Student: The target is the bacterial mini-circle protein, or possibly one domain of it: MNGFLDFQRATFAWKCAGLSAEQLRQPLPPSAMTLVGMMKHLALVEDDWFGYCLGNEPEREPWSGVDWKATPDWEWETALTDDPADVRTLWETSASRAREASRRVYETEGLGSLMKRPYPDGRAMSLRWILTHMVEEYSRHNGHADLLRESIDGRVGE

The starting design is a minibinder of 94 residues: GREERIQALRERLVELNVKMLRGEATEADEREAMSIVRQLLRLGVNPDLIMYYAFSKMDEYAEANGIDPDVNEEVQDEAADLFAEVVWEEFAAQ

Here is the predicted structure of the unmutated complex.
Amino acid sequence: MNGFLDFQRATFAWKCAGLSAEQLRQPLPPSAMTLVGMMKHLALVEDDWFGYCLGNEPEREPWSGVDWKATPDWEWETALTDDPADVRTLWETSASRAREASRRVYETEGLGSLMKRPYPDGRAMSLRWILTHMVEEYSRHNGHADLLRESIDGRVGE
Amino acid sequence: GREERIQALRERLVELNVKMLRGEATEADEREAMSIVRQLLRLGVNPDLIMYYAFSKMDEYAEANGIDPDVNEEVQDEAADLFAEVVWEEFAAQ
Repeated sequence: MNGFLDFQRATFAWKCAGLSAEQLRQPLPPSAMTLVGMMKHLALVEDDWFGYCLGNEPEREPWSGVDWKATPDWEWETALTDDPADVRTLWETSASRAREASRRVYETEGLGSLMKRPYPDGRAMSLRWILTHMVEEYSRHNGHADLLRESIDGRVGE
Repeated sequence: GREERIQALRERLVELNVKMLRGEATEADEREAMSIVRQLLRLGVNPDLIMYYAFSKMDEYAEANGIDPDVNEEVQDEAADLFAEVVWEEFAAQ
């Protein structure tokens, strides 16, 4: 499962490669989704599942201090004005930490290991569930990325 | 042409991945598989399609030869990790 997830991460990076800042910020109407927004969103999801939930780690910058109730799309919106190189670094760093955390838990406890920060109602997801969810998340966004990339520069993955 | 080269590369990759399924792949075989993935990427083949083609053929081989589905999945996860390494390298080079 870790190999499948890391392949999805690498595939997303490939689909975003070689584009200008303007291209990375280009939506495909009527959707407001952009490649740079998707990259920042995936960085958040990586840190949230593998750091905050799995590892019970404190919420990291830039996520700590965001008023999610007031700004539920904060990462999508702020990505449009961020330097795309900084968003790439943020995402690569978050993905690298997540891969290392997942590998460590898998090797020491296995796929059945429960996240160390349960939901308020006491439910805790297993590493197996988190990895499956992340593969689904990345696969869905890689599909979106194909359509965005085609609209930007005509690149299709055939 | 380009299409014939892509097909030849994909078929060779399948041969190497099947060698992994049999537990017979060497380090040289793995390096060759990574080189093939790199060549396919440079020819513009989407990484998703590289994986789909290779793993669909591994599924066919495993079924036809009575290979345990759990073993096939484990070998596919190893192959995906090798593919990911190449895709990351090519991304970093851009």

How does it sit on the target?

Tutor: The structures here are models, and every verdict on binding is computed from them rather than measured. The binder lays its third and fourth helices against the target's N-terminal helix. Binder Phe55 and Gln76 meet target Phe4, binder Pro47, Met51 and Phe83 gather around target Phe7, and binder Leu41 and Val87 touch target Trp14. Among the polar contacts, binder Asp77 hydrogen-bonds to the backbone at the target's N-terminus.

Student: With that design as the reference, what does p.Trp88Glu do?

Tutor: This candidate is predicted to bind worse, so the reference stays. Binder Trp88, in helix 4, hydrogen-bonds to target Asp6 and lies against target Arg9, Ala10, Ala13 and Trp91. The glutamate version has no dependable modeled placement, but it presumably gives up the ring's broad surface while bringing a negative charge near Asp6.

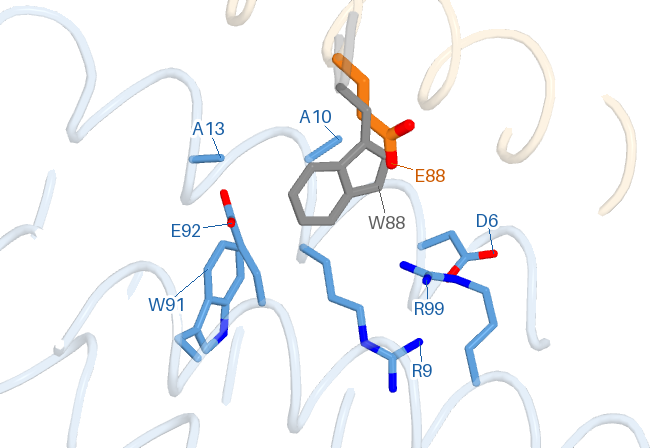
The p.Trp88Glu swap, with the old side chain gray, the new one orange, and target residues including Asp6, Arg9 and Trp91 blue. These views use one predicted model apiece and draw its polar contacts as dashes; some don't hold up in repeat predictions, and the text doesn't count them.

Student: What about p.Leu41Phe?

Tutor: The swap is computed to be unfavorable and is dropped. Leu41 reaches from the binder's second helix to target Trp14. A rigid, larger ring may fit there less easily than leucine, though the candidate's placement is too uncertain to show this.

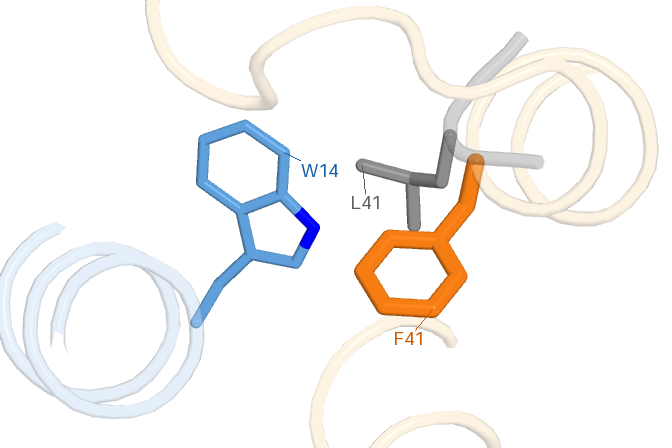
The p.Leu41Phe swap beside target Trp14.

Student: How does p.Asn46Ser fare?

Tutor: Predicted binding is about the same, so asparagine stays. In this binder loop, Asn46 hydrogen-bonds to target Asp146 and pairs backbone to backbone with target Gly157. Serine loses the Asp146 bond, but still bonds to the Gly157 backbone and adds contact with target Trp14. It looks like an even trade.

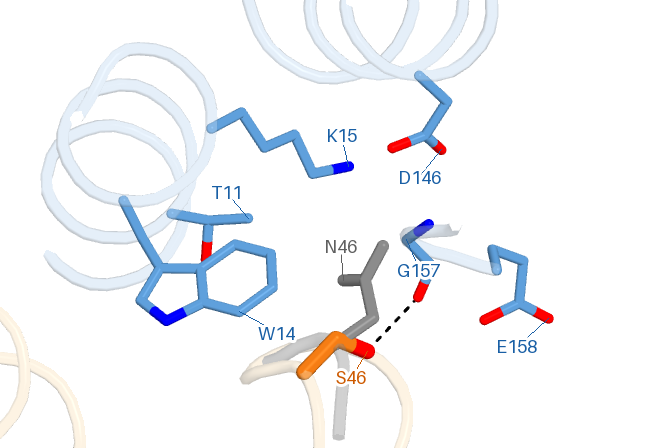
The p.Asn46Ser swap with target Trp14, Asp146 and Gly157.

Student: And p.Met51Gly?

Tutor: It is predicted to bind far better and becomes the reference. Met51, in binder helix 3, rests on target Phe7, whereas glycine only grazes that ring. Meanwhile, binder Phe55 and Ala80 both gain contact with Phe7. The likely reading is that methionine holds the surfaces apart, and removing it lets its neighbors close in. Glycine usually costs helix stability, but here the improved fit seems to outweigh that.

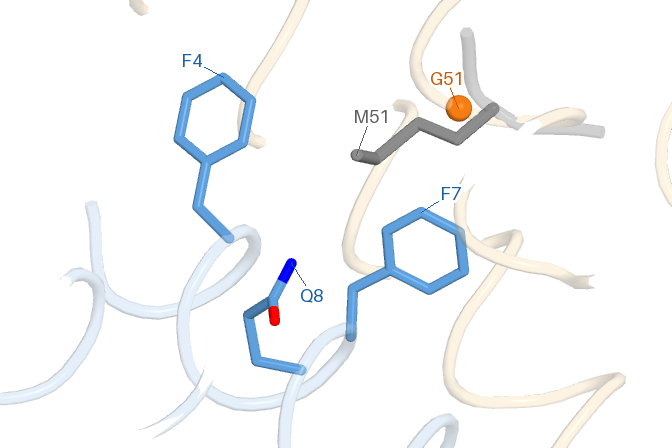
The p.Met51Gly swap with target Phe4, Phe7 and Gln8.

Student: With Gly51 in place, what comes of p.Ala80Met?

Tutor: That is computed to be strongly unfavorable, and alanine is retained. Ala80, in binder helix 4, sits against target Phe4 and Phe7. No reliable arrangement emerges for methionine. Since a lone methyl group already reaches both rings, a long side chain probably has nowhere to go.

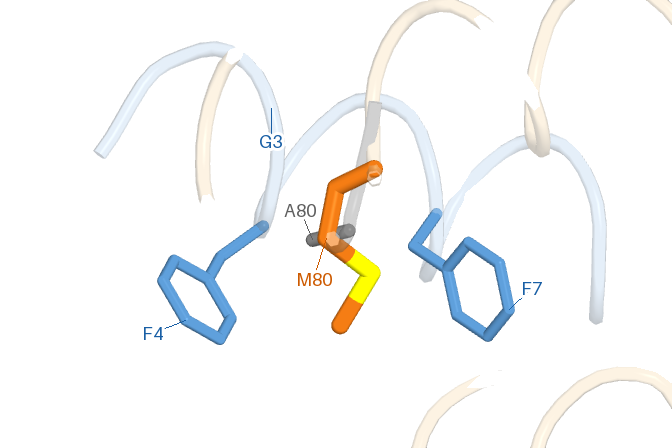
The p.Ala80Met swap with target Gly3, Phe4 and Phe7.

Student: What does p.Ala84Met give?

Tutor: A candidate predicted to bind far worse, which is set aside. Binder Ala84 lies one turn along the same helix, touching target Asp6 and Phe7. The candidate cannot be positioned with confidence, so crowding is an inference: alanine lets helices approach closely, and methionine could wedge them apart.

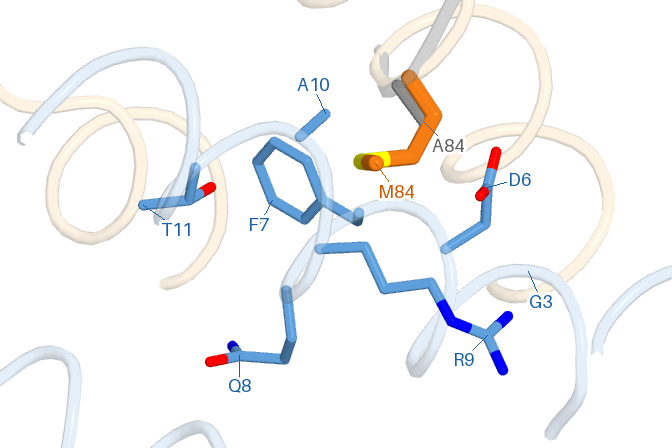
The p.Ala84Met variant laid onto the earlier design's pose, with target Asp6, Phe7 and Ala10.

Student: How about p.Tyr52Glu?

Tutor: The swap is computed to be favorable, and Glu52 joins Gly51 in the reference. Neither tyrosine nor glutamate keeps a consistent contact with the target from this spot in binder helix 3, so the contacts do not explain the gain.

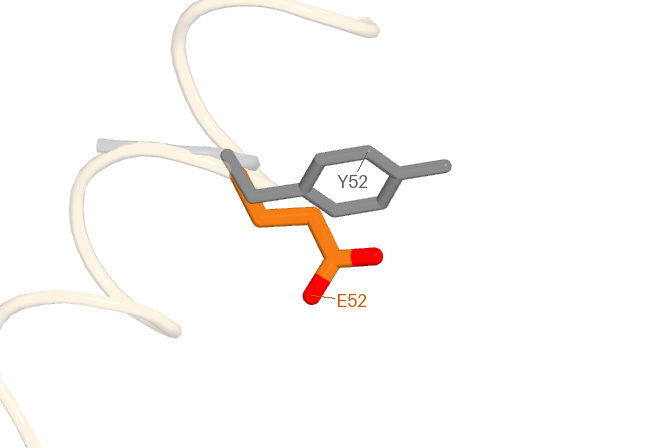
The p.Tyr52Glu swap, with no target residue near enough to be drawn.

Student: What happens with p.Phe83Leu?

Tutor: Binding is predicted to be far worse, so phenylalanine stays. From binder helix 4, both side chains touch target Phe7, but with leucine, binder Ala80 loses its own contact with that ring. The larger aromatic residue may hold the surrounding cluster in shape, which would explain why being hydrophobic is not enough.

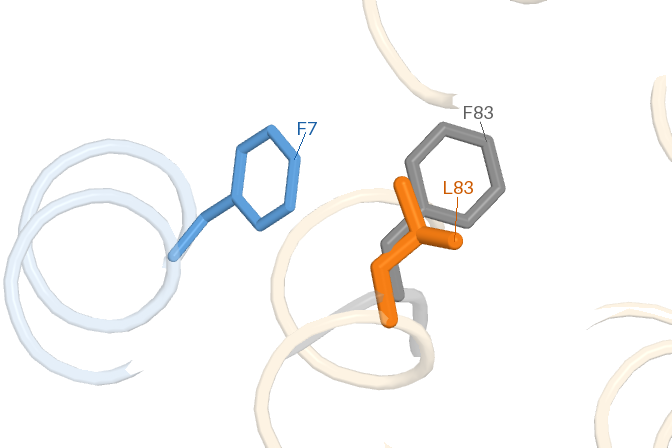
The p.Phe83Leu swap beside target Phe7.

Student: And p.Val87Asn?

Tutor: This one is predicted to bind worse and is not kept. Val87, in binder helix 4, nestles against target Ala10 and Trp14. Asparagine still touches Ala10 and adds a hydrogen bond to its backbone, but loses Trp14. The new bond probably cannot repay both the lost nonpolar contact and the cost of taking an amide out of water.

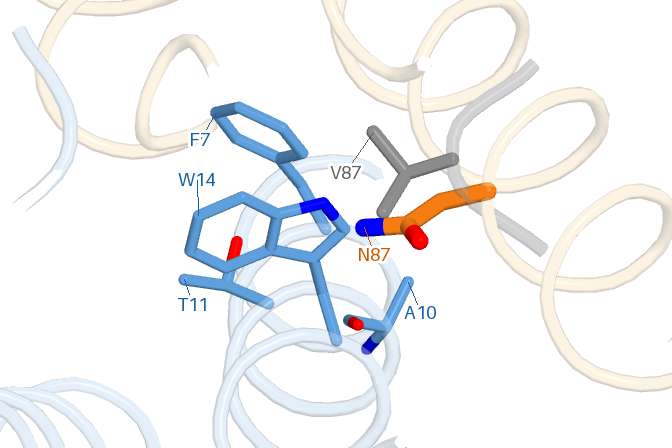
The p.Val87Asn swap with target Phe7, Ala10, Thr11 and Trp14.

Student: What is the result for p.Asp81Glu?

Tutor: It is computed to be roughly neutral, leaving the reference as it is. There, Asp81 of binder helix 4 forms a salt bridge with target Arg103 but also sits near the negative charge of target Asp6. Glutamate has neither interaction and just brushes target Gly3. Losing an attraction and a repulsion together may cancel out.

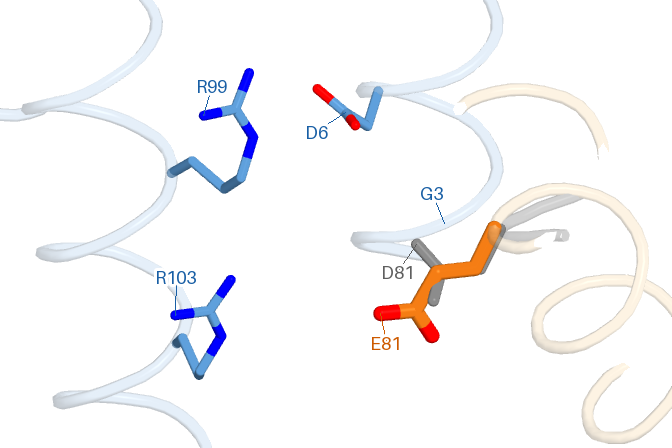
The p.Asp81Glu swap with target Gly3, Asp6 and Arg103.

Student: And p.Asp81Gly, at the same position?

Tutor: Predicted binding hardly moves, and aspartate remains. Glycine also sheds the interactions with target Arg103 and Asp6, keeping only a faint touch on target Gly3. That the whole side chain can go suggests its net contribution is small.

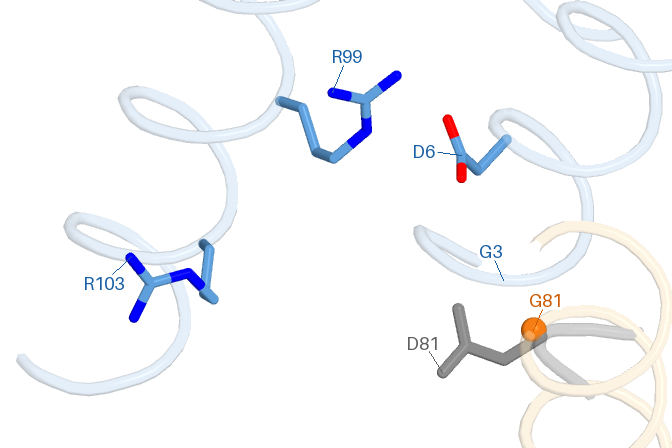
The p.Asp81Gly swap with target Gly3, Asp6 and Arg103.

Student: How does p.Asp48Trp compare?

Tutor: It is predicted to bind far worse and is discarded. Asp48, near the start of binder helix 3, makes a salt bridge with target Lys15, although the like-charged target Asp146 is close. Tryptophan loses the bridge and only skims target Phe7, Gln8 and Thr11. The missing charge pair, the added bulk or both could be responsible, and this swap cannot separate them.

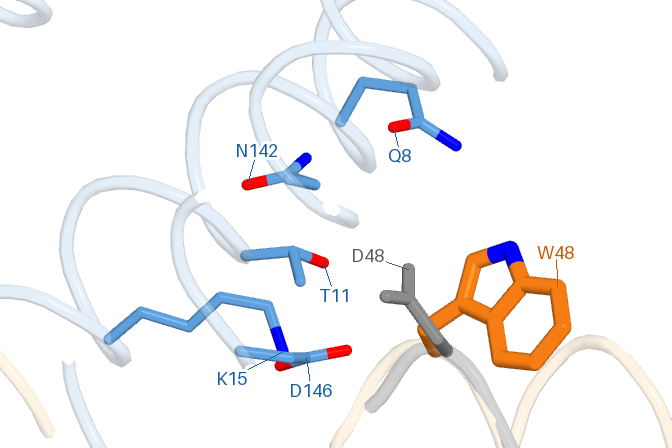
The p.Asp48Trp swap with target Gln8, Thr11, Lys15 and Asp146.

Student: What about p.Trp88Arg?

Tutor: The computed effect is unfavorable, so tryptophan stays. Arginine gives up the hydrogen bond to target Asp6 and the packing against target Arg9, Ala10, Ala13 and Trp91, and it puts a positive charge near target Arg99. A backbone hydrogen bond gained between binder Asn46 and target Gly157 apparently does not compensate. With both charges disfavored at this position, loss of the indole ring is the likeliest common cause.

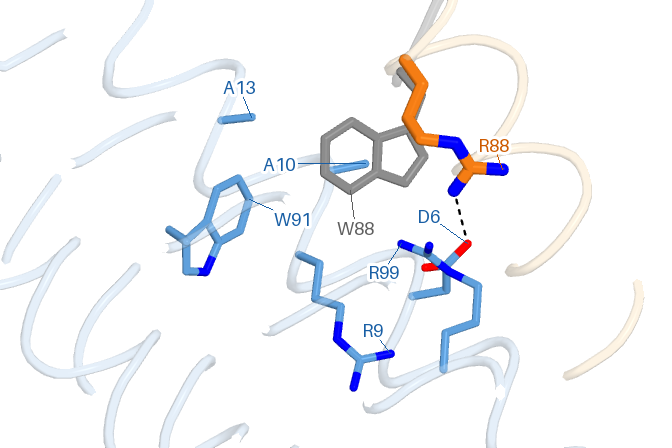
The p.Trp88Arg swap with target Asp6, Arg9, Trp91 and Arg99.

Student: How does p.Ala80Val turn out?

Tutor: The candidate is predicted to bind far worse, and the reference holds. Binder Ala80 fits against target Phe4 and Phe7, while the valine version yields no trustworthy placement. Valine is branched and less suited to helices, but helix-friendly methionine is also strongly disfavored here, so lack of room better accounts for the pair.

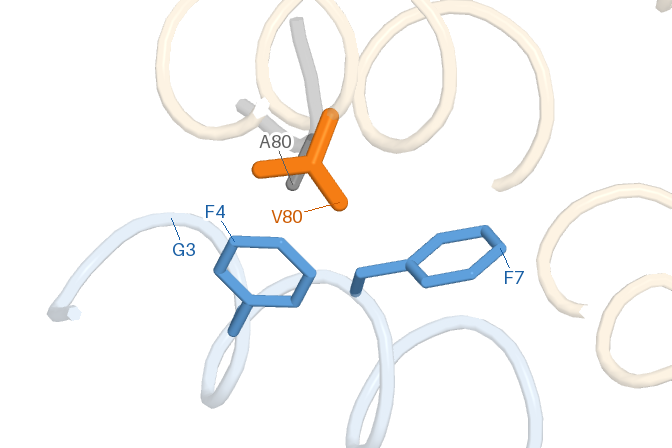
The p.Ala80Val swap with target Gly3, Phe4 and Phe7.

Student: What does p.Asp81Asn do?

Tutor: Computed binding is essentially unchanged, so it is not adopted. Asparagine replaces the salt bridge to target Arg103 with a hydrogen bond and removes the charge beside target Asp6. Elsewhere, binder Gly44 gains a backbone hydrogen bond with target Glu158. These shifts seem to balance.

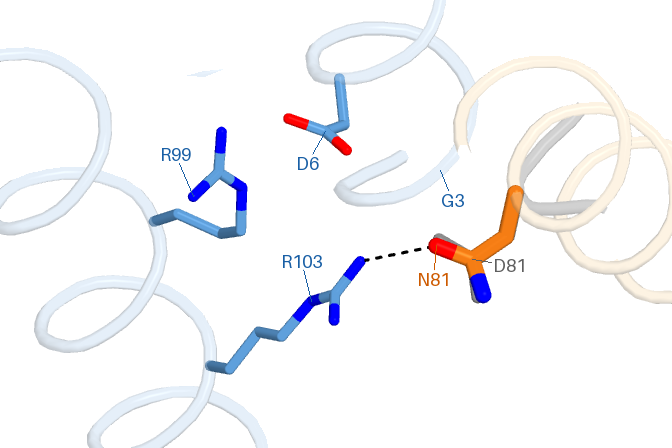
The p.Asp81Asn swap with target Asp6, Arg99 and Arg103.

Student: And p.Ala84Lys?

Tutor: It is computed to be strongly unfavorable and goes no further. Binder Ala84 touches target Asp6 and Phe7, so one might imagine lysine pairing with the aspartate, but no convincing bound arrangement appears. As with methionine, the side chain is probably too long for the gap, whatever its charge.

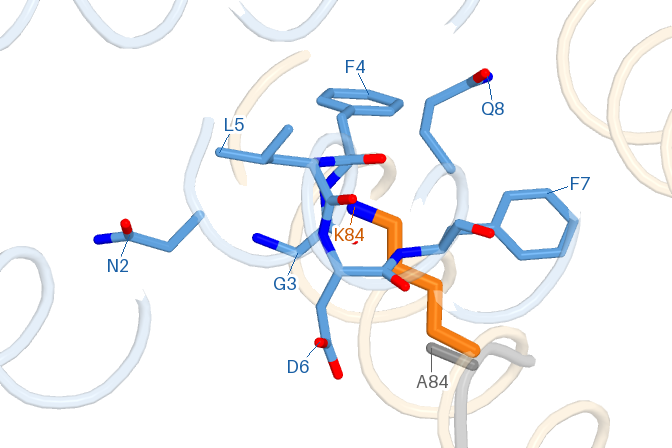
The p.Ala84Lys variant laid onto the earlier design's pose, with target Gly3, Asp6 and Phe7.

Student: What comes of p.Phe91Ala?

Tutor: This candidate is predicted to bind better and becomes the reference, carrying Gly51 and Glu52 with it. Binder Phe91, near the end of helix 4, lies against target Ala13, Ala17 and Arg88. Alanine keeps Ala13, lets go of the other two and picks up target Trp14. Binder Gln94 now reaches target Ala17 and hydrogen-bonds to target Arg155, while binder Asn46 loses its packing against target Gly157. The smaller residue plausibly lets the binder's tail settle closer.

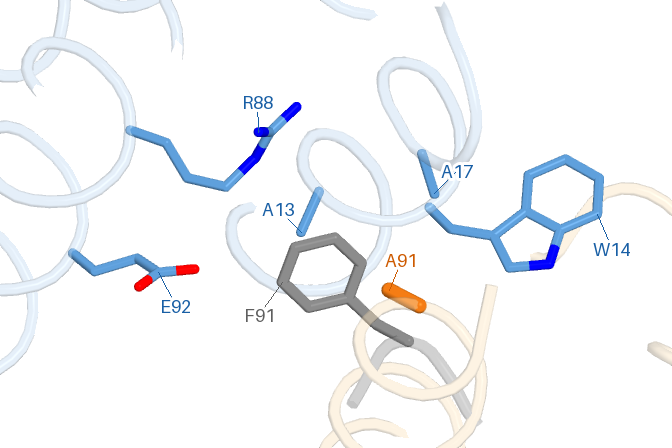
The p.Phe91Ala swap with target Ala13, Trp14, Ala17 and Arg88.

Student: How does p.Asp81Ser fare against that reference?

Tutor: It is predicted to bind about equally well, so aspartate stays. Serine leaves behind both the bridge to target Arg103 and the repulsion from target Asp6, and scarcely reaches target Gly3. Binder Asn46 regains packing and a backbone hydrogen bond with target Gly157. Like the other swaps at binder position 81, this points to a tolerant site.

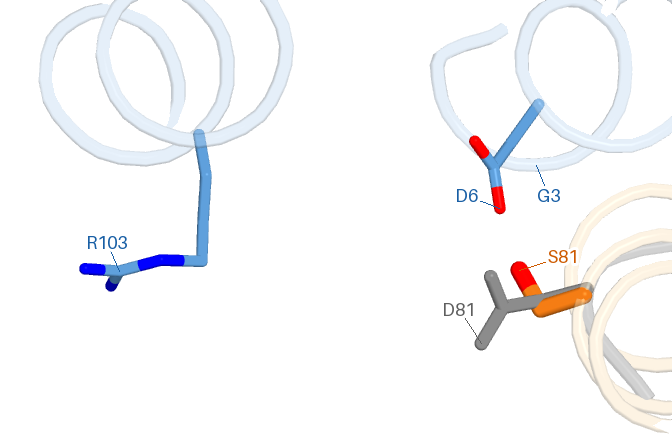
The p.Asp81Ser swap with target Gly3, Asp6 and Arg103.

Student: Which design ranks best overall?

Tutor: The one carrying p.Met51Gly/p.Tyr52Glu/p.Phe91Ala. It is predicted to bind far better than the start, and its interface is modeled with confidence. Its sequence is: GREERIQALRERLVELNVKMLRGEATEADEREAMSIVRQLLRLGVNPDLIGEYAFSKMDEYAEANGIDPDVNEEVQDEAADLFAEVVWEEAAAQ

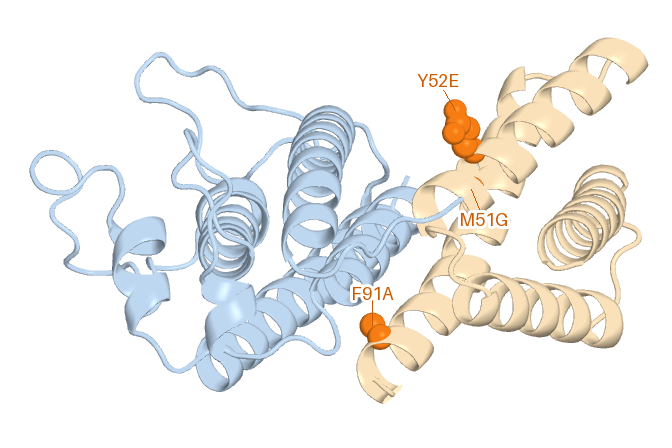
The whole final complex, with the target pale blue, the binder pale orange and the side chains that differ from the start as orange spheres.

Student: So what does this target want from a binder?

Tutor: The predictions favor a close, largely nonpolar fit along target Phe4, Phe7, Ala10, Ala13 and Trp14. On the binder, that means aromatic Phe83 against Phe7, aliphatic Leu41 and Val87 against Trp14, and the broad ring of Trp88 across Ala10 and Ala13, with its hydrogen bond to target Asp6. Facing target Lys15, binder Asp48 is much preferred to tryptophan. Binder Pro47, Phe55, Gln76 and Asp77 also line the modeled interface, though no swap tests them.

Small residues appear to matter as much as large ones. The predictions favor glycine over methionine at binder position 51, and alanine at 80, 84 and 91. They also prefer glutamate to tyrosine at 52, for no reason visible in the contacts, while 81 accepts glycine and every polar residue tried. They argue against adding bulk at 80 or 84, putting large rings at 41 or 48, shrinking 83 to leucine, or placing a polar amide at 87 or a charge at 88.